Client: The target is a bacterial 2-dehydro-3-deoxy-phosphogluconate aldolase: MLDIETLGDHGPVIPVIVLQRPERAVPLAEALLAGGVKVLEVTLRTPGALRGIEAIARALPQAVVGAGTLRSVADARAARAAGCAFGASPGYSREVAAASRGAGLPLLPGVSTASEVMAASADGLSFLKFFPAVPAGGVAMLNALHGPFADVLFCPTGGITAANAASFLALPNVRMVGGSWLTPADAVERGDWSLITRLAREATALREHGAQ

The starting minibinder is: MSEAARKNEEALQELFEEYVERQKRNNPDFDPAAEAYARRAFKAFQLKVRQLLGKKSPEELKAMFLKQFQ

Modelled complex:
């Protein structure tokens, strides 16, 4: 079973993918891998998302594919059944965390306040999604959380772009960021895989240039 | 992990154990719960440092350590 805190070993960015058509799943994942992006989060917000996840897991075992937008016990079970290596939730729920643990699915839960960090930490979770990152206070909020929570690492997600990703990655408590700028819906729809690969390569390079 | 990266992690681990011993000697508030927290914080620190291996010198990594673990 994957240790959730090792996701950052694969690179600095998790694409958060809204998959409109499951047929696009494998070529999209191939394009991202070609650019060096190995960890993929496919949200459960569209019909066929689980079919797309299953296709990626079968065709590309080198990819670390996970399900985003887990909100229920049923979501955690379905994500595991589809072959996900991890799950991500927009918030922290004791019920969803327990279900994910019971299903053998490592969880990256979202938090946006100190009280939620306290609750997740008490549940033994030390790598958390900070969501929605920019509206919840951005770099300033994450910097403030480092003092009382020096034992917690974050993946800021929500409002992250090519322009601001490096500022988040420079923080001592940020290992990765999540974002959708490297998977533009129109590029995916038209099958512009060379653009996707270029955006993924640029995102991977943030590890080399954004480190402080 | 490369040989240089492993040596850097070992060096930081040694600095951390020196920090813990210094706290035990000099800080009456450094009880077992404070030590457990410090060890979890050091784990998070080392995970972050893995992203910086090859980009920051051993001296820079040591400076980061000392800034956090005084």
């Amino acid at each position: 079973m994957l240790d959730i805190e090792t996701l950052g070993d694969h690179g600095p960015v998790i694409p958060v993918i809204v998959l409109q058509r499951p047929e696009r799943a494998v070529p999209l994942a191939e394009a991202l891998l070609a650019g060096g992006v190995k960890v993929l989060e496919v949200t459960l917000r569209t019909p066929g998302a689980l079919r797309g996840i299953e296709a990626i897991a079968r065709a590309l075992p080198q990819a670390v594919v996970g399900a985003g937008t887990l909100r229920s016990v049923a979501d955690a079970r379905a994500a595991r059944a589809a072959g996900c290596a991890f799950g991500a939730s927009p918030g922290y729920s004791r019920e969803v965390a327990a279900a994910s643990r019971g299903a053998g699915l490592p969880l990256l839960p979202g938090v946006s306040t100190a009280s939620e960090v306290m609750a997740a930490s008490a549940d033994g979770l030390s790598f958390l999604k900070f969501f929605p990152a920019v509206p919840a206070g951005g770099v300033a909020m994450l910097n403030a959380l480092h003092g009382p929570f020096a034992d917690v690492l974050f993946c800021p997600t929500g409002g992250i772009t090519a322009a601001n990703a490096a500022s988040f990655l420079a923080l001592p408590n940020v290992r990765m960021v999540g974002g959708s700028w490297l998977t533009p819906a129109d590029a995916v729809e038209r099958g512009d895989w060379s653009l996707i690969t270029r955006l993924a390569r640029e995102a991977t390079a943030l590890r080399e240039h954004g480190a402080q | 992990m490369s040989e240089a990266a492993r040596k850097n992690e070992e060096a930081l681990q040694e600095l951390f154990e020196e920090y813990v011993e210094r706290q035990k000697r000099n800080n009456p508030d450094f009880d077992p719960a404070a030590e457990a927290y410090a060890r979890r914080a050091f784990k998070a620190f080392q995970l972050k440092v893995r992203q910086l291996l090859g980009k920051k010198s051993p001296e820079e990594l040591k400076a980061m350590f000392l800034k956090q673990f005084q």

Consultant: Every structure and outcome here is a model's prediction, untested by experiment.

Client: Is A41N likely to make the binder stickier toward the target?

Consultant: No, likely far less sticky. The binder's A41, in its second helix, rests against target A150, and the mutant has no reliable docked position. Asparagine is probably too large or polar for that spot.

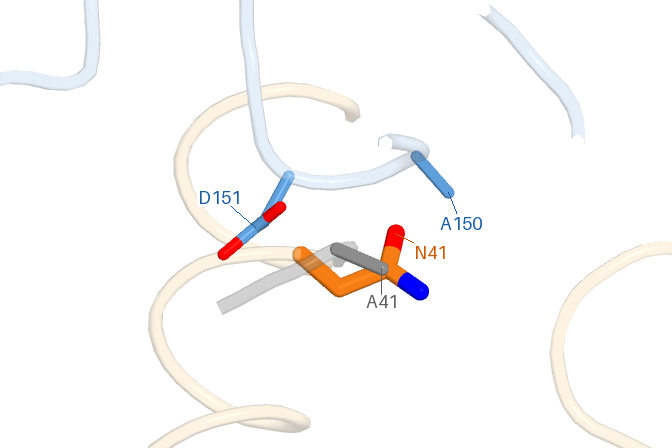
A41N near target A150 and D151, with the old side chain gray, the new one orange and target residues blue. In every panel, a dashed line is a polar contact in that particular model; the description keeps to bonds found in a majority of the models.

Client: Will the target be bound less tightly after Q51K?

Consultant: Yes, much less tightly, the model predicts. Binder Q51 lies against target R175 and hydrogen-bonds to its backbone. With lysine, no convincing complex forms, plausibly because a positive charge now faces that arginine.

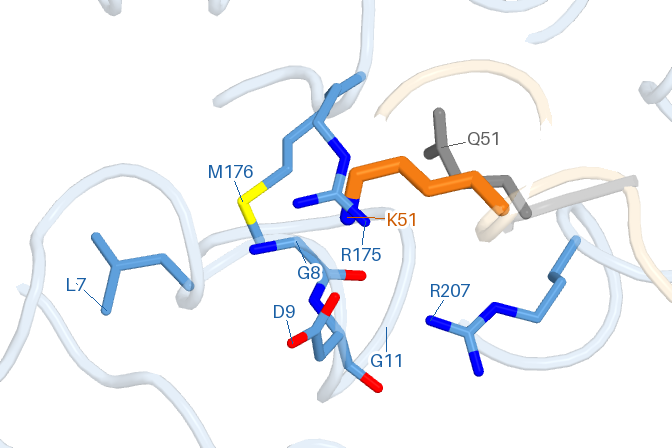
Q51K laid onto the earlier design's pose, near target D9, R175 and R207.

Client: Is L47P predicted to strengthen or weaken binding?

Consultant: Predicted to weaken it greatly. Binder L47 contacts target E5, L153 and R175, and its backbone hydrogen-bonds to R175. The mutant's placement is uncertain; proline probably distorts the second helix as well as removing leucine's packing.

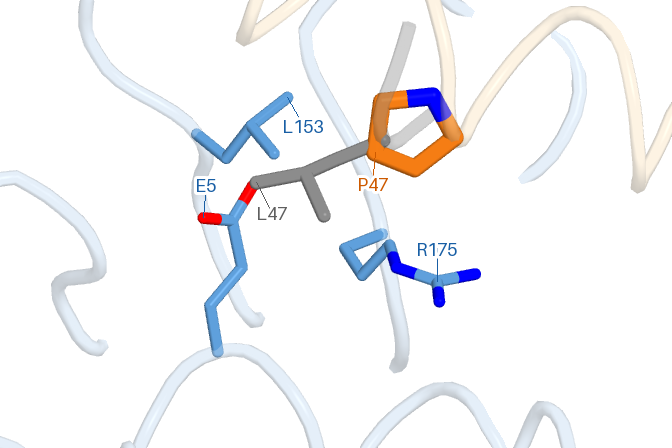
L47P with target E5, L153 and R175.

Client: Are Y37Q, L52Q and Q68F together likely to make the binder stickier?

Consultant: No, likely less sticky. Binder Y37 hydrogen-bonds to the backbone of target P148 and A150 and leans on D151, whereas glutamine only grazes D151. Binder position 52 also loosens against target A211. In the third helix, F68 gains packing against target H146 and P172, apparently too little to compensate, though the separate effects are unknown.

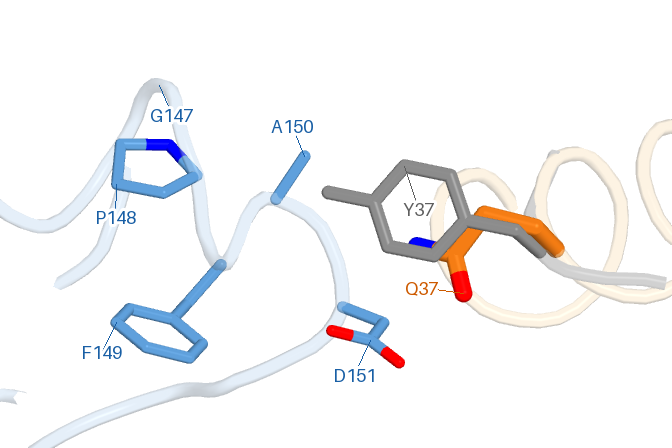
Y37Q beside the target stretch from G147 to D151.

Client: Will the target be bound less tightly after A36E, Y37Q and K56R?

Consultant: Yes, far less tightly in the prediction, with no dependable binding arrangement. Binder A36 has no lasting target contact, while K56, in a loop, touches target Q212. Losing Y37's hydrogen bonds is a plausible cause, but no substitution is isolated.

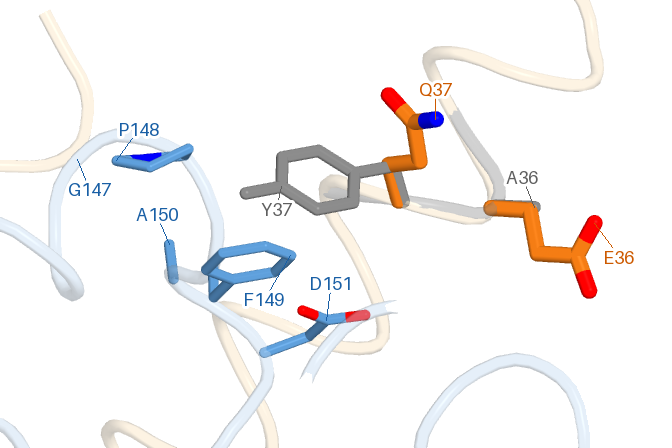
Y37Q and A36E laid onto the earlier design's pose, near target P148, A150 and D151.

Client: Is Q46R predicted to strengthen or weaken binding?

Consultant: Predicted to strengthen it, so this mutant replaces the start as the running best. Neither residue at binder position 46 keeps contact with the target. One helical turn away, however, binder R50 now reaches target D9, forming a salt bridge. The benefit may be indirect; the contacts don't show how it arises.

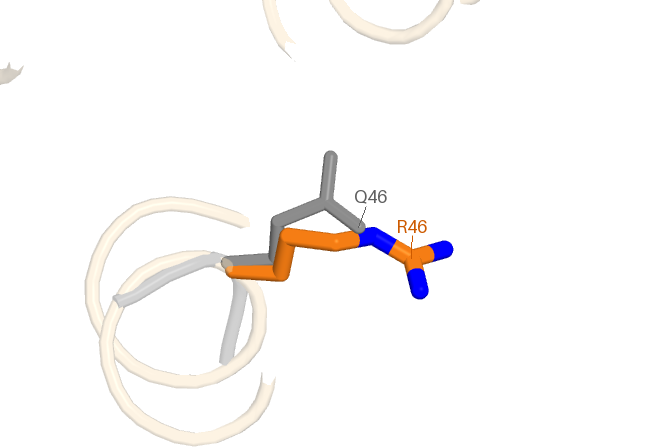
Q46R, with no target residue close enough to draw.

Client: Is adding A44K and R50Y likely to make the binder stickier?

Consultant: No, likely less sticky than the running best. Binder A44 nestles against target D151 and L153. Lysine keeps those contacts, adding a salt bridge to target E5 and a hydrogen bond to S126. But Y50 gives up the bridge to target D9, and binder R40 stops packing against target D151. These losses may outweigh the gains.

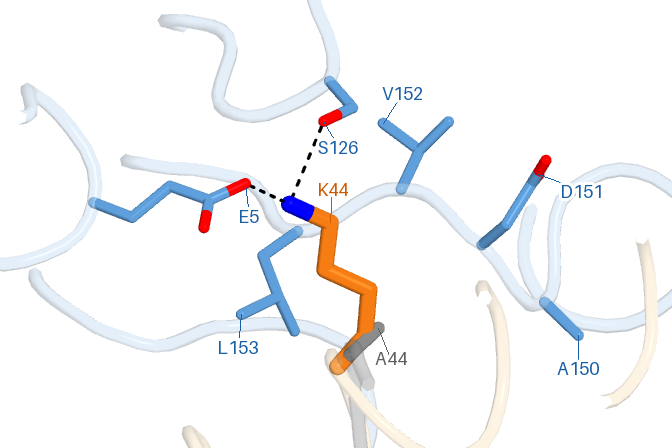
A44K with target E5, S126, D151 and L153.

Client: Will the target be bound less tightly after Q51E and L52Y?

Consultant: No, more tightly, according to the model, and both carry forward in the running best. Binder E51 keeps glutamine's current contact with target R207 and adds a salt bridge to R175, despite sitting near the negative D9. Where binder L52 only brushes target A211, tyrosine lies against R207 and G210 and hydrogen-bonds to R207's backbone. Either could contribute, though an acid suiting position 51 fits the poor result with lysine.

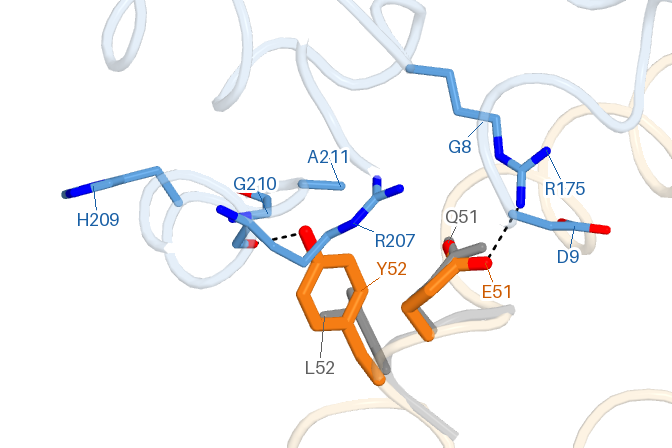
Q51E and L52Y with target D9, R175, R207, G210 and A211.

Client: Are L47A, R50Y and E51Q together predicted to strengthen or weaken binding?

Consultant: Predicted to weaken it. Binder A47 retains the backbone hydrogen bond to target R175 but loses leucine's packing against E5, L153 and R175. Y50 and Q51 still touch target D9 and R207 respectively, but the salt bridges to D9 and R175 disappear. Any of these losses could matter.

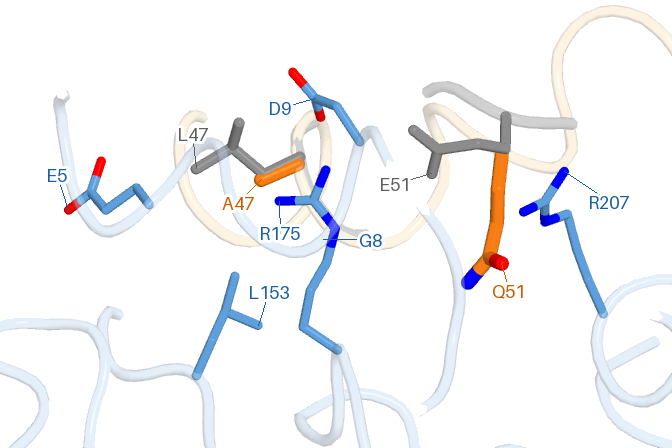
E51Q and L47A with target E5, D9, L153, R175 and R207.

Client: Are Y37R and Q68Y likely to make the binder stickier?

Consultant: No, likely less sticky. Binder R37 holds none of tyrosine's contacts, even with the acidic target D151 nearby. Binder Y68 keeps contact with target H146, adding P172 and a hydrogen bond to A150's backbone. Again, an aromatic ring at 68 seems unable to offset losing Y37.

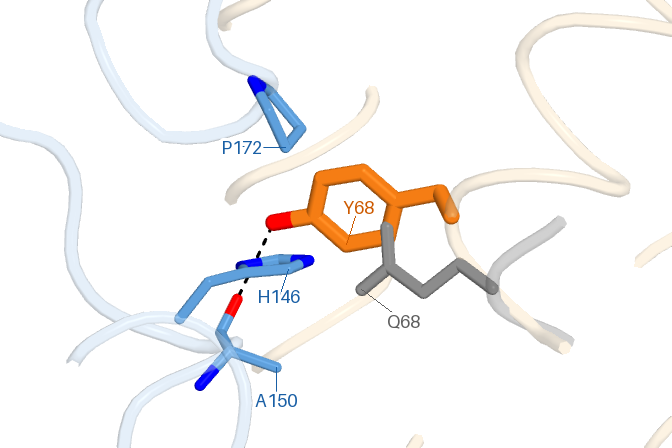
Q68Y with target H146, A150 and P172.

Client: Will the target be bound less tightly after A44G?

Consultant: Yes, predicted binding falls sharply, and the binder finds no trustworthy position. Glycine removes the methyl group that meets target D151 and L153, and it tends to destabilize helices. Both effects may contribute.

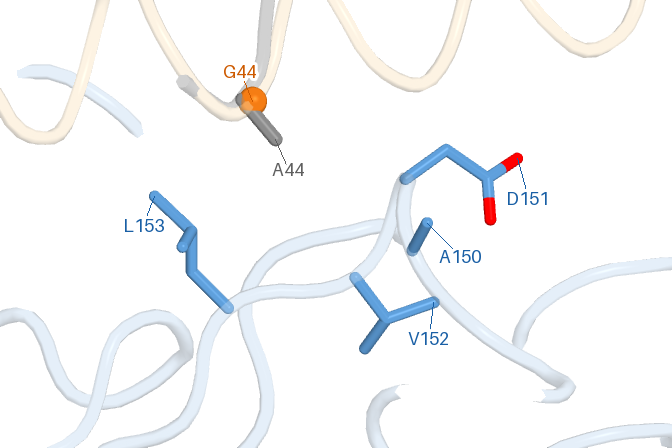
A44G with target A150, D151, V152 and L153.

Client: Are A41N and Y52E predicted to strengthen or weaken binding?

Consultant: Predicted to weaken it greatly, leaving the docking unresolved. Binder Y52's ring, which meets target R207 and G210, is gone. But A41N is already very damaging alone in the starting design, so this says little about glutamate at 52.

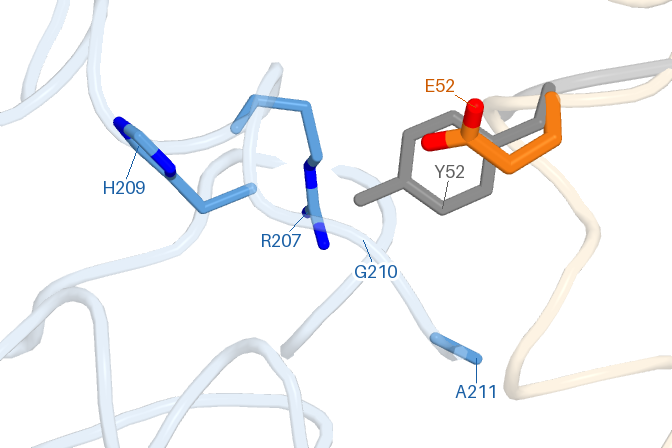
Y52E laid onto the earlier design's pose, near target R207, G210 and A211.

Client: Is K48F likely to make the binder stickier?

Consultant: No, likely far less sticky. Binder K48 hydrogen-bonds to the backbone of target L169, L171 and V174, whose carbonyl oxygens suit its charged amine. Phenylalanine touches target L171 and P172 but cannot donate those bonds, and binder Y52 also loses its hold on target R207. This site appears to need a donor more than hydrophobic bulk.

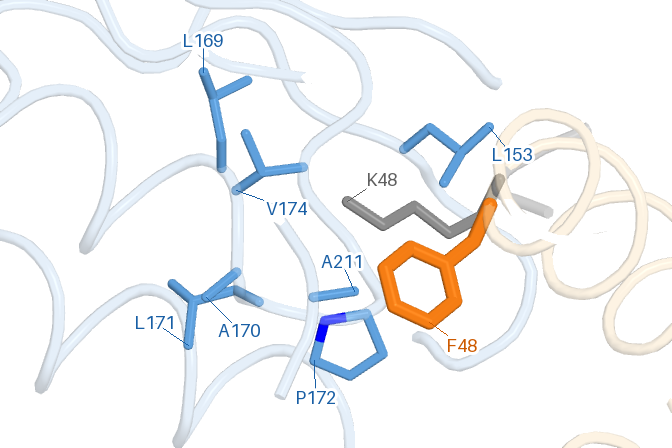
K48F with target L169, L171, P172 and V174.

Client: Will the target be bound less tightly after N8E, N27D and A36E?

Consultant: No, it is expected to be bound more tightly, and all three join the running best. These binder positions, in the first helix, a loop and the second helix, make no lasting target contact before or after. Elsewhere, binder K56 gains a hydrogen bond to target Q212's backbone, and two like-charge encounters vanish: binder R50 with target R175, and binder E51 with target D9. Binder Y52 loses its hydrogen bond to target R207. A subtle repositioning may help, but the contacts don't reveal which substitution matters.

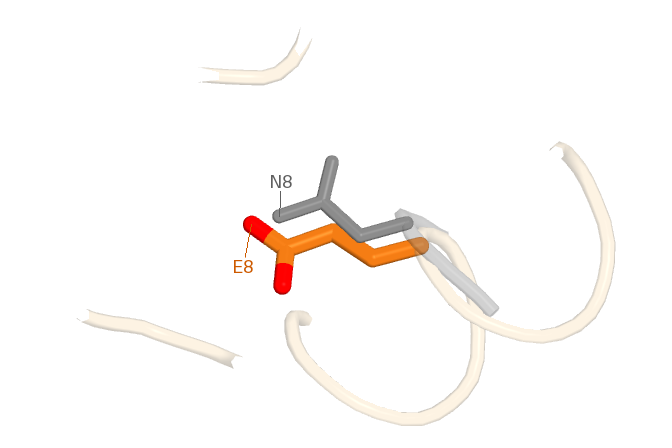
N8E, with no target residue close enough to draw.

Client: Is A44Q predicted to strengthen or weaken binding?

Consultant: Predicted to weaken it. Binder Q44 still meets target D151 and L153, adding hydrogen bonds to E5 and the backbone of S126 and D151, so the contacts alone don't explain the decline. With the lysine and glycine mutants, it suggests that alanine's size fits best.

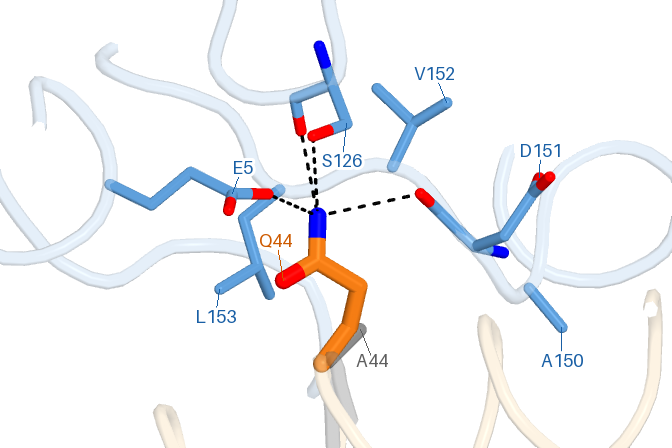
A44Q with target E5, S126, D151 and L153.

Client: Which design is best overall, and what does this target want?

Consultant: The best carries N8E, N27D, A36E, Q46R, Q51E and L52Y, and is predicted to bind far better than the start, with a confidently modelled interface: MSEAARKEEEALQELFEEYVERQKRNDPDFDPAAEEYARRAFKAFRLKVREYLGKKSPEELKAMFLKQFQ

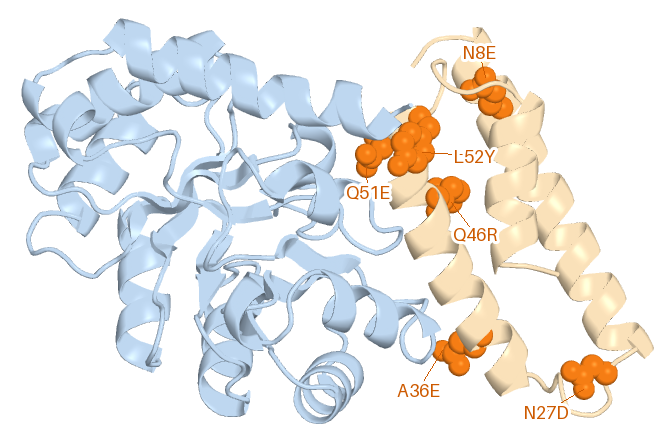
The final complex, with the target pale blue, the binder pale orange and side chains differing from the start as orange spheres.

The predictions favor an interface carried by the binder's second helix. It has alanines at 41 and 44 against target A150, D151 and L153, leucine at 47 against L153, and Y37 and K48 hydrogen-bonding to the target's backbone.

They also favor matched charges: binder R40 with target D151, K43 with E5, R50 with D9, and E51 with R175 and R207. Tyrosine at 52, finally resting on target A211, accompanies a gain, as do R46 and the added acids outside the interface.

They argue against proline or glycine within that helix, larger residues at 41 or 44, lysine at 51, and trading away Y37 or K48, even for new contacts.